# Fitting an antibody Fv to a PAAR domain-containing protein

The site on this PAAR domain-containing protein posed a mixed chemical problem. Its strands and cysteine-containing loops set nonpolar side chains beside charges and exposed backbone, so a binder had to cover the greasy patches while compensating polar groups for the water they lost. All structures and binding effects here were computed, not measured.

Target: MRTIIQGKKVILVGDTTTTGGKVLSGSPLANQTQALARKGDPVFCPACKATGMISEGSTLANIAGVEIALEGHKVTCGCPDGCKLVASA

Starting Fv: VH: QVQLVQSGAEVKKPGASVKVSCKASGYTFTNYTIHWVRQAPGQGLEWVGWIHPKEGVAFYAQKFRGRVTMTRDTSISTAYMELSRLRSDDTAVYYCARFVTSYQDGLTGFSPWGRGTLVTVSS VL: QAVLTQPPSVSGAPGQRVTISCTGSSSNDFEYTDFHWYQQLPGTAPKLLIYENNKRPSGVPDRFSGSKSGTSASLAITGLQAEDEADYYCQSNLIYTPAQVFGGGTQLTVL

Here is the predicted structure of the unmutated complex.
Amino acid sequence: MRTIIQGKKVILVGDTTTTGGKVLSGSPLANQTQALARKGDPVFCPACKATGMISEGSTLANIAGVEIALEGHKVTCGCPDGCKLVASA
Amino acid sequence: QVQLVQSGAEVKKPGASVKVSCKASGYTFTNYTIHWVRQAPGQGLEWVGWIHPKEGVAFYAQKFRGRVTMTRDTSISTAYMELSRLRSDDTAVYYCARFVTSYQDGLTGFSPWGRGTLVTVSS
Amino acid sequence: QAVLTQPPSVSGAPGQRVTISCTGSSSNDFEYTDFHWYQQLPGTAPKLLIYENNKRPSGVPDRFSGSKSGTSASLAITGLQAEDEADYYCQSNLIYTPAQVFGGGTQLTVL
Repeated sequence: MRTIIQGKKVILVGDTTTTGGKVLSGSPLANQTQALARKGDPVFCPACKATGMISEGSTLANIAGVEIALEGHKVTCGCPDGCKLVASA
Repeated sequence: QVQLVQSGAEVKKPGASVKVSCKASGYTFTNYTIHWVRQAPGQGLEWVGWIHPKEGVAFYAQKFRGRVTMTRDTSISTAYMELSRLRSDDTAVYYCARFVTSYQDGLTGFSPWGRGTLVTVSS
Repeated sequence: QAVLTQPPSVSGAPGQRVTISCTGSSSNDFEYTDFHWYQQLPGTAPKLLIYENNKRPSGVPDRFSGSKSGTSASLAITGLQAEDEADYYCQSNLIYTPAQVFGGGTQLTVL
């Protein structure tokens, strides 16, 4: 069962993006079945064939001082407009 | 016609800072990341980091974190790299280069490169 | 630590074939990335020579070719000419960090 913060699902390793990207790492400290993504975590983007990073995070929730990433948050990659995080389930 | 024009050579003392500029022309500046790559005399290419000009977001190689800042001014299509607390082993030619993807331009890699900016750090 | 290793130098006679290797330090870093090659003539900036392992930009002669196998890439130059005397760099991106990696460079001498 995926945690919801500010009406949005948290993002876990293996989740995707609007350009078909994949979240590659996160924090294991969130007691989730997969590592939980935070601002700064890497995301591979197949559209631009480059790894970018999560550039947006929750204003309310963090792990070790680093903002938790949520569904719909921005990823900065090689694409001009970047992409958005998608929670798989 | 796509080109990157860099600022002129700099001579600095240890402990100072340097800010190198890279002006883009012939393409939409905000559509591509700008990377900085340096080359010490007689040495290979060393990647420093990138900036995404549209978002102003930058990422730095671990070696330079805490000393490098990459910025841009989209109104004049110019990227900047500032390196602080200079030491003699920072003496190098500093290149800016645009990273392109086949998705946008039919080729992938660093194209074009600026001509480089020599930064000499000596006492 | 992600590293691309190239031989420091190679040489060949005019008209001959040379190859330059580029070996990635681990499969986690380089198995699924593309390799690109740059030519740097003395006193000049690098120039894109081969992209996406084996593709040539417009204006690059077909005597330059590239290949990839696993975490290793190779640049081949046939019909070697005096103006090919330059430094050659491979480059790839990392998957797990938004970073780029250059090989150490290979000095090609035409004898």

Numbering is sequential along each chain and follows no antibody scheme. Each mutant was built on the running best, initially the starting Fv, and compared with it. Edits were carried forward only where stated.

## The CDR3 loops and heavy-chain flank

The complex bearing heavy-chain Gln104Leu and light-chain Tyr96Arg was predicted to be tighter than the starting one. Leucine lay against target Pro80, as glutamine had, perhaps suiting that nonpolar ring better. Arginine only grazed target Leu24 and Pro42, whereas tyrosine had rested on Leu24, and heavy-chain Glu55 gained contact with target Lys74. Neither edit could be credited alone, and both were carried forward.

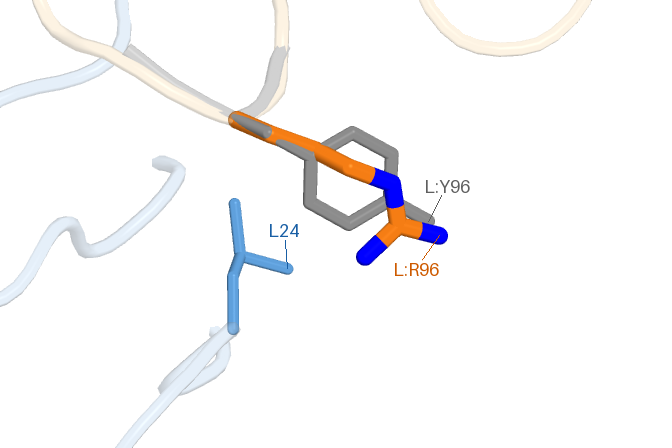
Light-chain Tyr96Arg near target Leu24, with the old side chain gray, the new one orange and the target blue. In every panel, a dashed line is a polar contact in that particular model; a bond that most other predictions lack is treated as absent in the text.

Heavy-chain Thr101Ser with light-chain Arg96Leu left the Fv a weaker predicted binder. Serine kept threonine's contact with target Cys48, and leucine restored packing against target Leu24. The contacts did not explain the decline.

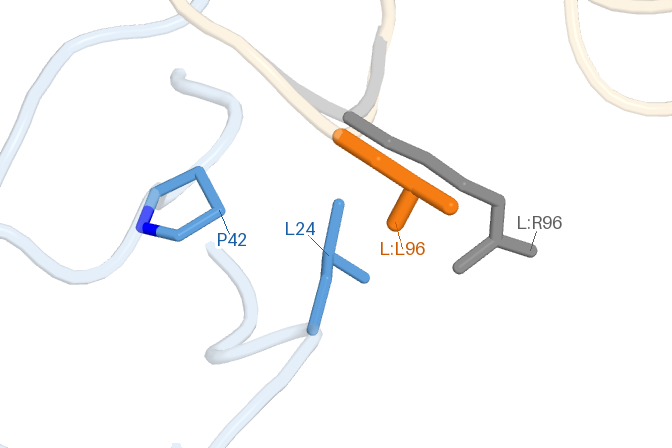
Light-chain Arg96Leu beside target Leu24 and Pro42.

Introducing heavy-chain Thr33Asn/Val57His gave about the same modelled binding. Asparagine hydrogen-bonded to the backbone of target Cys77, which threonine had hardly reached, while histidine took over valine's contacts with target Ser55 and Thr76. Heavy-chain His52 also gained a bond to the backbone of target Pro80. The new bonds may only have repaid the cost of displacing water.

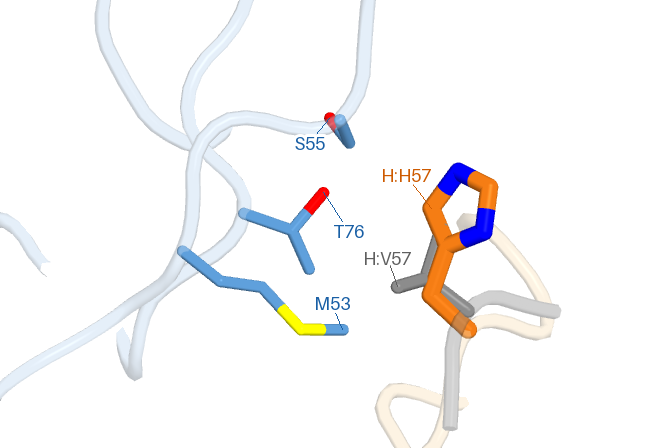
Heavy-chain Val57His with target Met53, Ser55 and Thr76.

With heavy-chain Leu104Trp and light-chain Ile95Leu, the complex was predicted to be about as tight as with the running best. Tryptophan covered target Pro80 much as leucine had. Light-chain Leu95 kept the backbone hydrogen bond to target Thr51 but lost target Phe44. Nearby, light-chain Leu94 lost its own bond to Thr51 and light-chain Asn93 met target Ala50, so gains and losses may have cancelled.

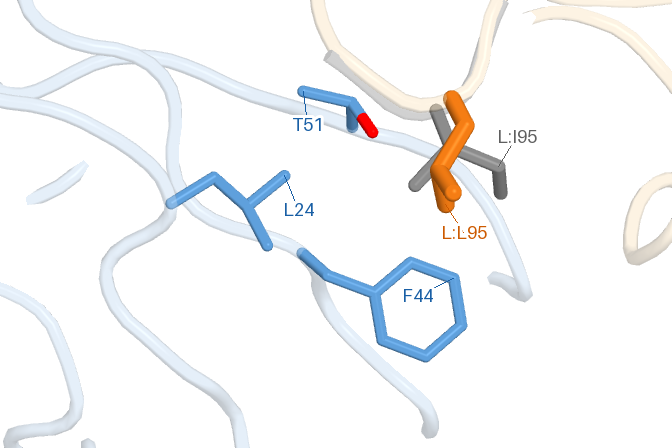
Light-chain Ile95Leu with target Leu24, Phe44 and Thr51.

## Around the target's Cys77–Asp81 loop and Thr51 strand

Heavy-chain His52Leu/Lys54Ala made the Fv a far weaker predicted binder, with no reliable placement on the target. Histidine had nestled against target Thr76 and Pro80 and hydrogen-bonded to the Cys79 backbone. Lysine had bonded to the target's Pro80 backbone and formed a salt bridge with Asp81. Neither replacement could supply those polar interactions, a plausible cause of the loss.

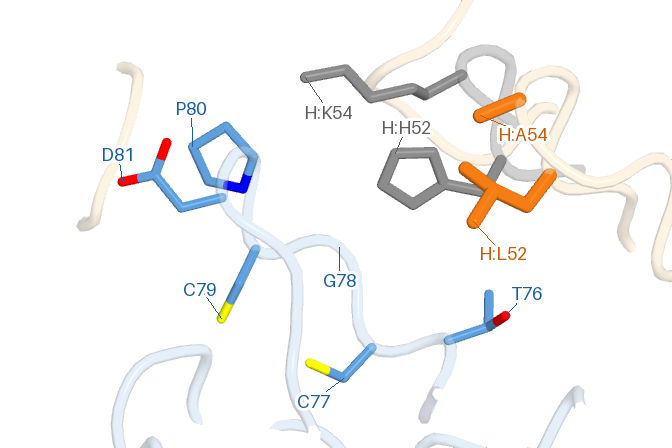
Heavy-chain His52Leu/Lys54Ala beside the target stretch from Thr76 to Asp81.

Introducing heavy-chain Tyr103Trp loosened computed binding. Tyrosine had leaned on target Ala47; tryptophan kept that contact, bonded to the Ala47 backbone and reached target Cys79 and Pro80. The richer contacts did not account for the result, though the larger ring may have been awkward to accommodate.

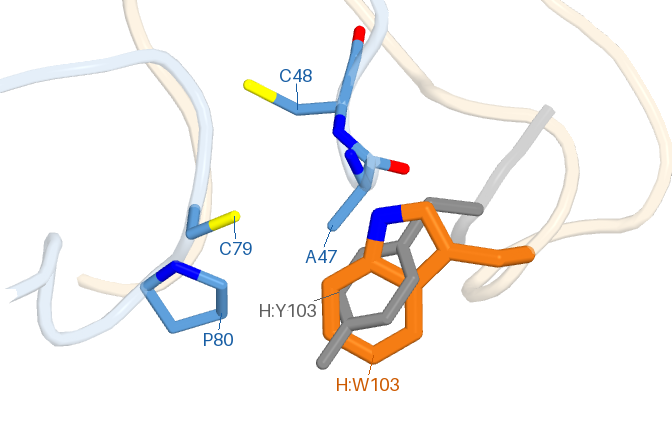
Heavy-chain Tyr103Trp with target Ala47, Cys48, Cys79 and Pro80.

The complex bearing light-chain Arg96Tyr/Pro98Tyr was predicted to be far looser, and its geometry was uncertain. Arginine had only brushed the target, but proline had sat against target Thr51 and Gly52. Since the starting Fv had accommodated light-chain Tyr96, the likelier culprit was swapping a compact, rigid proline for a bulky ring.

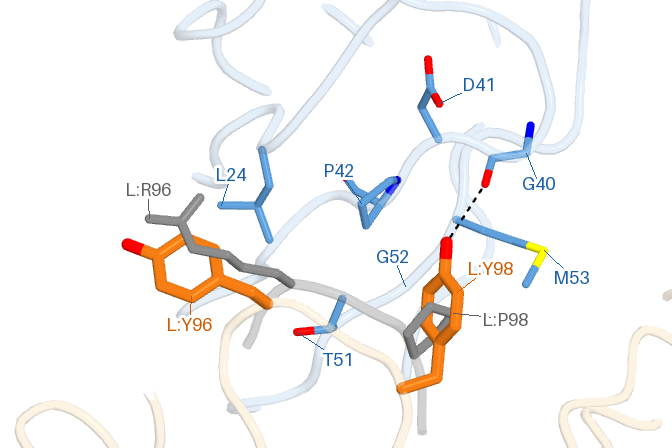
Light-chain Arg96Tyr/Pro98Tyr near target Leu24, Pro42, Thr51 and Gly52.

Heavy-chain Glu55Asp left the Fv a stronger predicted binder and was carried forward. Aspartate gave up glutamate's packing against target Lys74, kept the salt bridge to it and added a hydrogen bond to target Thr76. The shorter side chain apparently held its carboxylate where it could serve both partners.

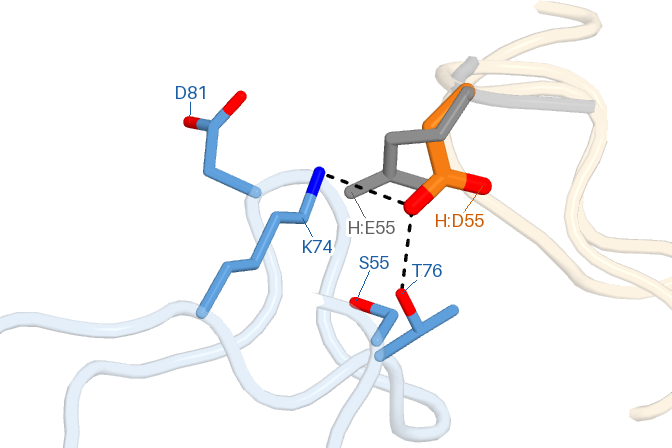
Heavy-chain Glu55Asp with target Ser55, Lys74, Thr76 and Asp81.

Introducing light-chain Pro98His gave far looser modelled binding. No dependable complex emerged to show what replaced proline's contacts with target Thr51 and Gly52. This single edit showed that the position was sensitive by itself, perhaps because a larger ring crowded the strand or because proline had shaped the light-chain loop.

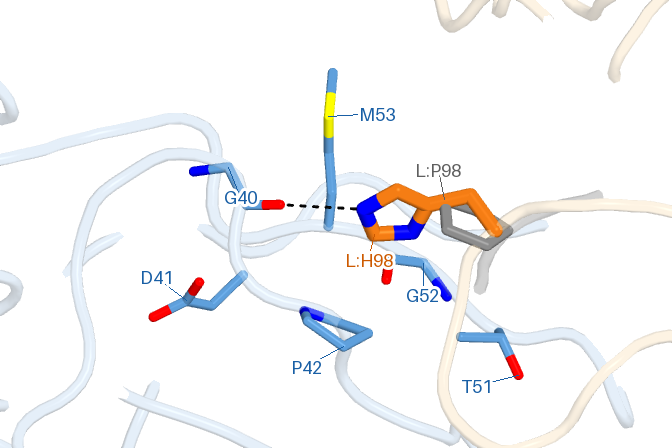
Light-chain Pro98His near target Pro42, Thr51, Gly52 and Met53.

With heavy-chain Tyr103Phe and light-chain Asn93Gln, the complex was expected to be about as tight as with the running best. Phenylalanine lost tyrosine's packing against target Ala47, Cys48 and Cys79 and merely skimmed Lys49. Glutamine bonded to the backbone of that lysine, which asparagine had scarcely touched, but light-chain Asp34 lost its salt bridge to it. The exchange seemed roughly even.

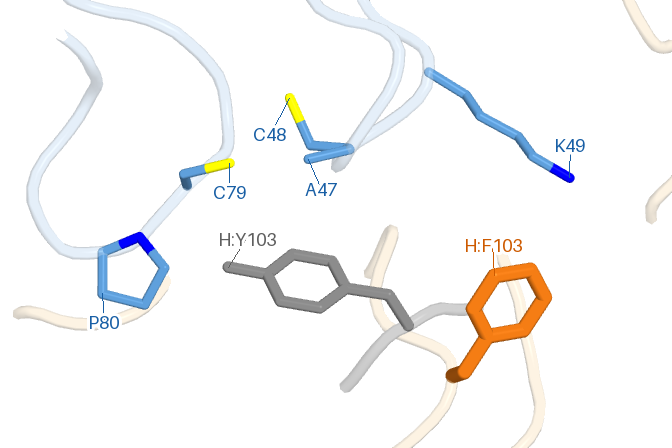
Heavy-chain Tyr103Phe with target Ala47, Cys48, Lys49 and Cys79.

Heavy-chain His52Val/Asp55Asn produced a far weaker predicted binder that could not be positioned with confidence. Valine could not reproduce histidine's bond to the target Cys79 backbone, and asparagine lacked the charge that had paired with target Lys74. Both mutants that replaced heavy-chain His52 thus fared badly, although each carried a second edit.

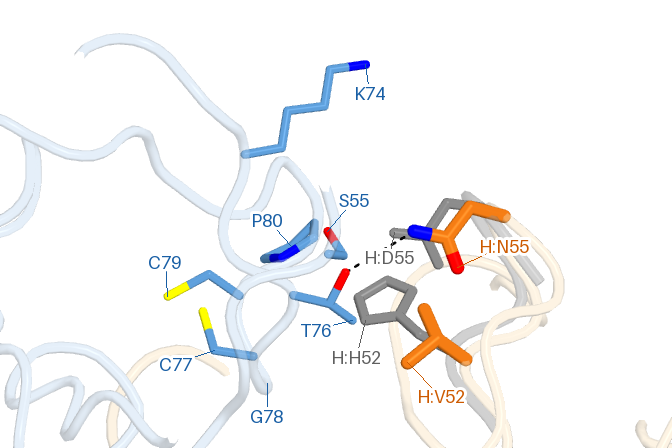
Heavy-chain His52Val/Asp55Asn near target Lys74, Thr76, Cys79 and Pro80.

## The light-chain face, around target Phe44 and Thr51

Introducing heavy-chain Asp55Glu with light-chain Ile95Val loosened predicted binding. Glutamate still paired with target Lys74 but lost the bond to Thr76, reversing an earlier gain. Valine kept the backbone bond to target Thr51 but fell short of Phe44. The reversal alone could have explained the decline, leaving valine's share unclear.

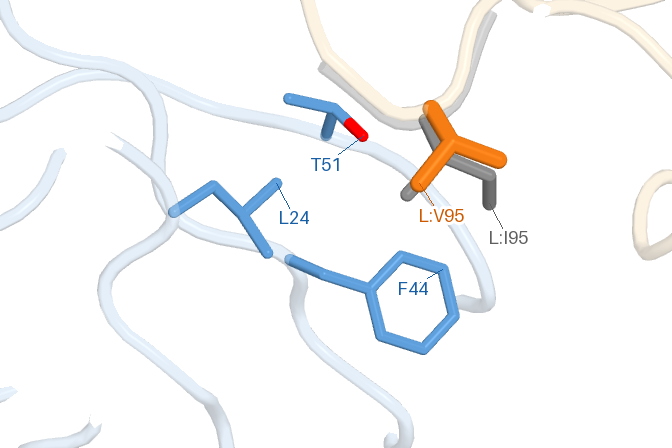
Light-chain Ile95Val with target Leu24, Phe44 and Thr51.

The complex bearing light-chain Arg96Glu/Pro98Ala was computed to be looser than with the running best. Glutamate, like arginine, made only glancing contact with target Leu24, Pro42 and Thr51. Alanine retained proline's contact with target Gly52 but not Thr51. Lost packing, a more flexible loop or the reversed charge could each have contributed.

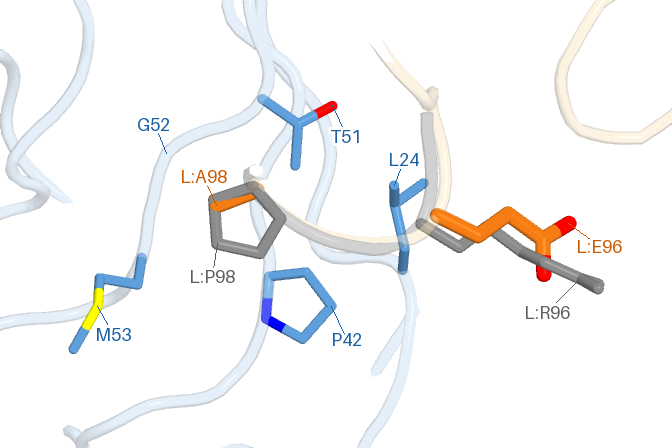
Light-chain Arg96Glu/Pro98Ala near target Leu24, Pro42, Thr51 and Gly52.

Light-chain Leu94Ile left the Fv an about equally good predicted binder. Both residues bonded to target Thr51 through their own backbone, which probably made side-chain branching unimportant.

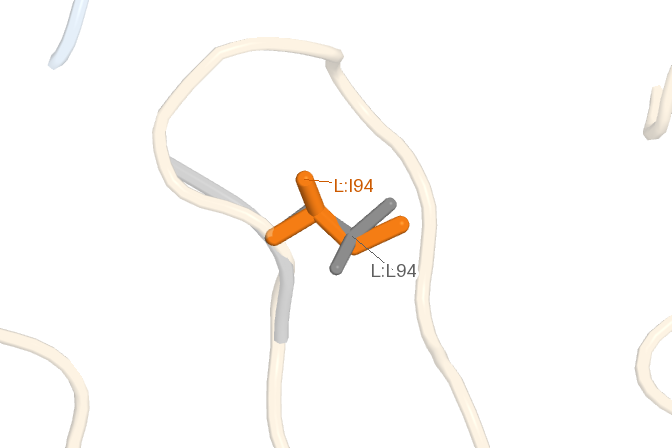
Light-chain Leu94Ile, with no target residue close enough to draw.

Introducing heavy-chain Val57Glu with light-chain Ile95Gly gave far looser computed binding and no trustworthy bound structure. Valine had rested on target Ser55 and Thr76, where a partly buried charge might have been costly. Glycine removed the side chain that met target Phe44 and may have slackened the backbone bonded to target Thr51. The effects could not be separated.

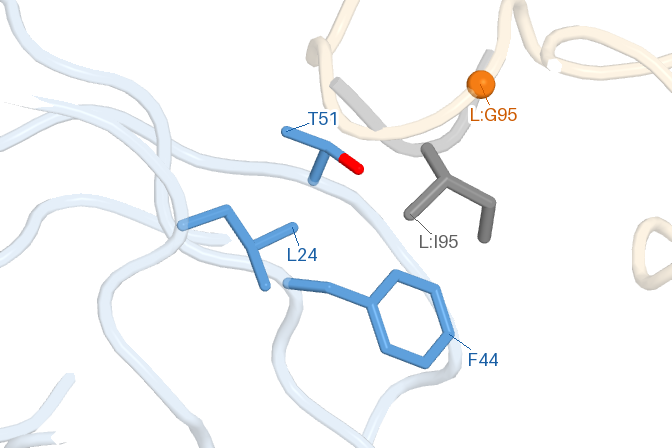
Light-chain Ile95Gly laid onto the earlier design's pose, with target Leu24, Phe44 and Thr51.

The complex bearing light-chain Thr33Ile/Thr97Ser was predicted to be tighter, and both edits were carried forward. Light-chain Thr33 had made no consistent contact, whereas isoleucine settled against target Phe44, Lys49 and Ala50. Serine, like the threonine it replaced, only grazed target Pro42 and Thr51. Light-chain Asn93 gained a bond to the target Lys49 backbone, while light-chain Glu52 lost its salt bridge to that lysine and light-chain Pro98 left target Gly52. The new nonpolar packing was the likeliest benefit, though no mutant isolated it.

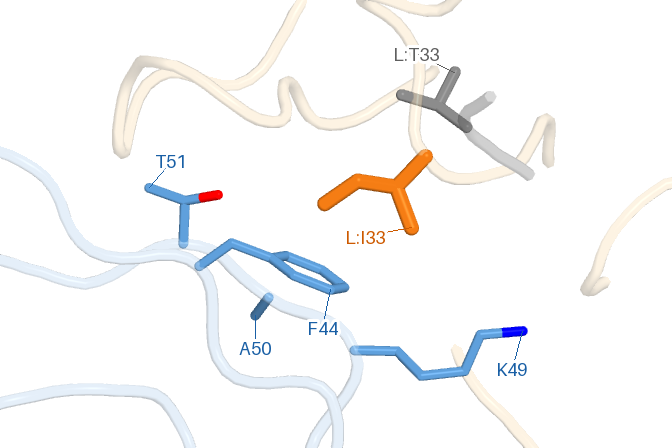
Light-chain Thr33Ile with target Phe44, Lys49, Ala50 and Thr51.

Light-chain Leu94Ile, made on this new running best, left predicted affinity essentially unchanged. The backbone bond to target Thr51 persisted, and light-chain Ile33 lost contact with target Ala50 at no evident cost.

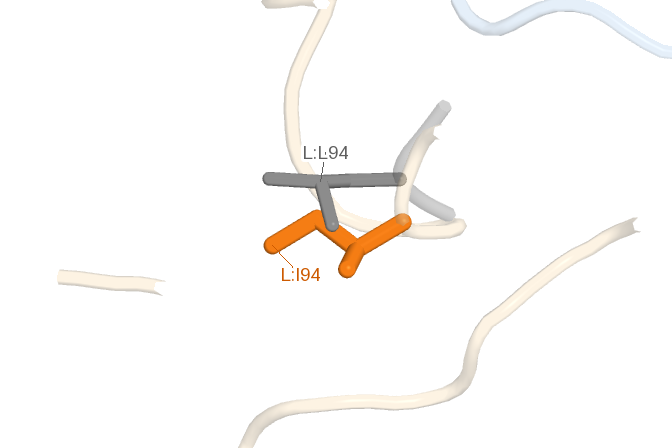
Light-chain Leu94Ile, with no target residue near enough to be shown.

## The assembled interface

The best design overall carried heavy-chain Glu55Asp/Gln104Leu and light-chain Thr33Ile/Tyr96Arg/Thr97Ser. It was predicted to bind far better than the starting Fv, with a confidently modelled interface in which light-chain Arg96 hydrogen-bonded to the backbone of target Leu24.

Final Fv: VH: QVQLVQSGAEVKKPGASVKVSCKASGYTFTNYTIHWVRQAPGQGLEWVGWIHPKDGVAFYAQKFRGRVTMTRDTSISTAYMELSRLRSDDTAVYYCARFVTSYLDGLTGFSPWGRGTLVTVSS VL: QAVLTQPPSVSGAPGQRVTISCTGSSSNDFEYIDFHWYQQLPGTAPKLLIYENNKRPSGVPDRFSGSKSGTSASLAITGLQAEDEADYYCQSNLIRSPAQVFGGGTQLTVL

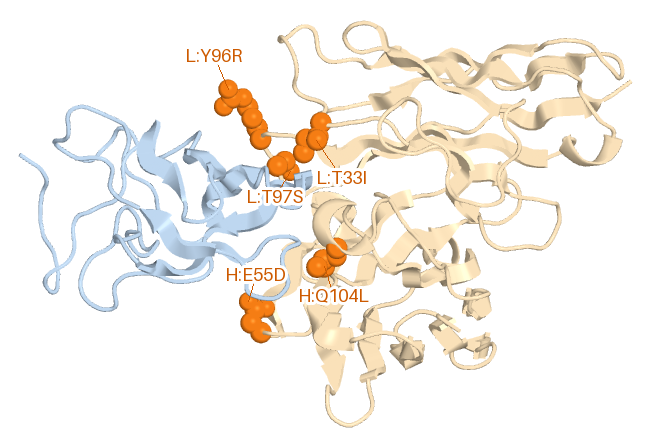
The whole final complex, with the target pale blue, the binder pale orange and side chains that differ from the start as orange spheres.

On the heavy chain, the predictions favored a precise polar fit: His52 against the target's Cys79 backbone, Lys54 opposite target Asp81, and a short acid at position 55 between target Lys74 and Thr76. Heavy-chain Tyr103 and Leu104 supplied packing around target Ala47 and Pro80.

On the light chain, they favored isoleucines at positions 33 and 95 around target Phe44, backbone hydrogen bonds to target Thr51, and proline at position 98 against the same strand. Light-chain Arg96 belonged to the favored set, though it was never tested alone, and position 94 accepted leucine or isoleucine.

The clearest things to avoid were a bulky ring at light-chain 98 and tryptophan at heavy-chain 103. Paired edits also argued against stripping the polar groups from heavy-chain 52 and 54, or combining an acid at heavy-chain 57 with glycine at light-chain 95. Extra contacts alone did not ensure tighter predicted binding.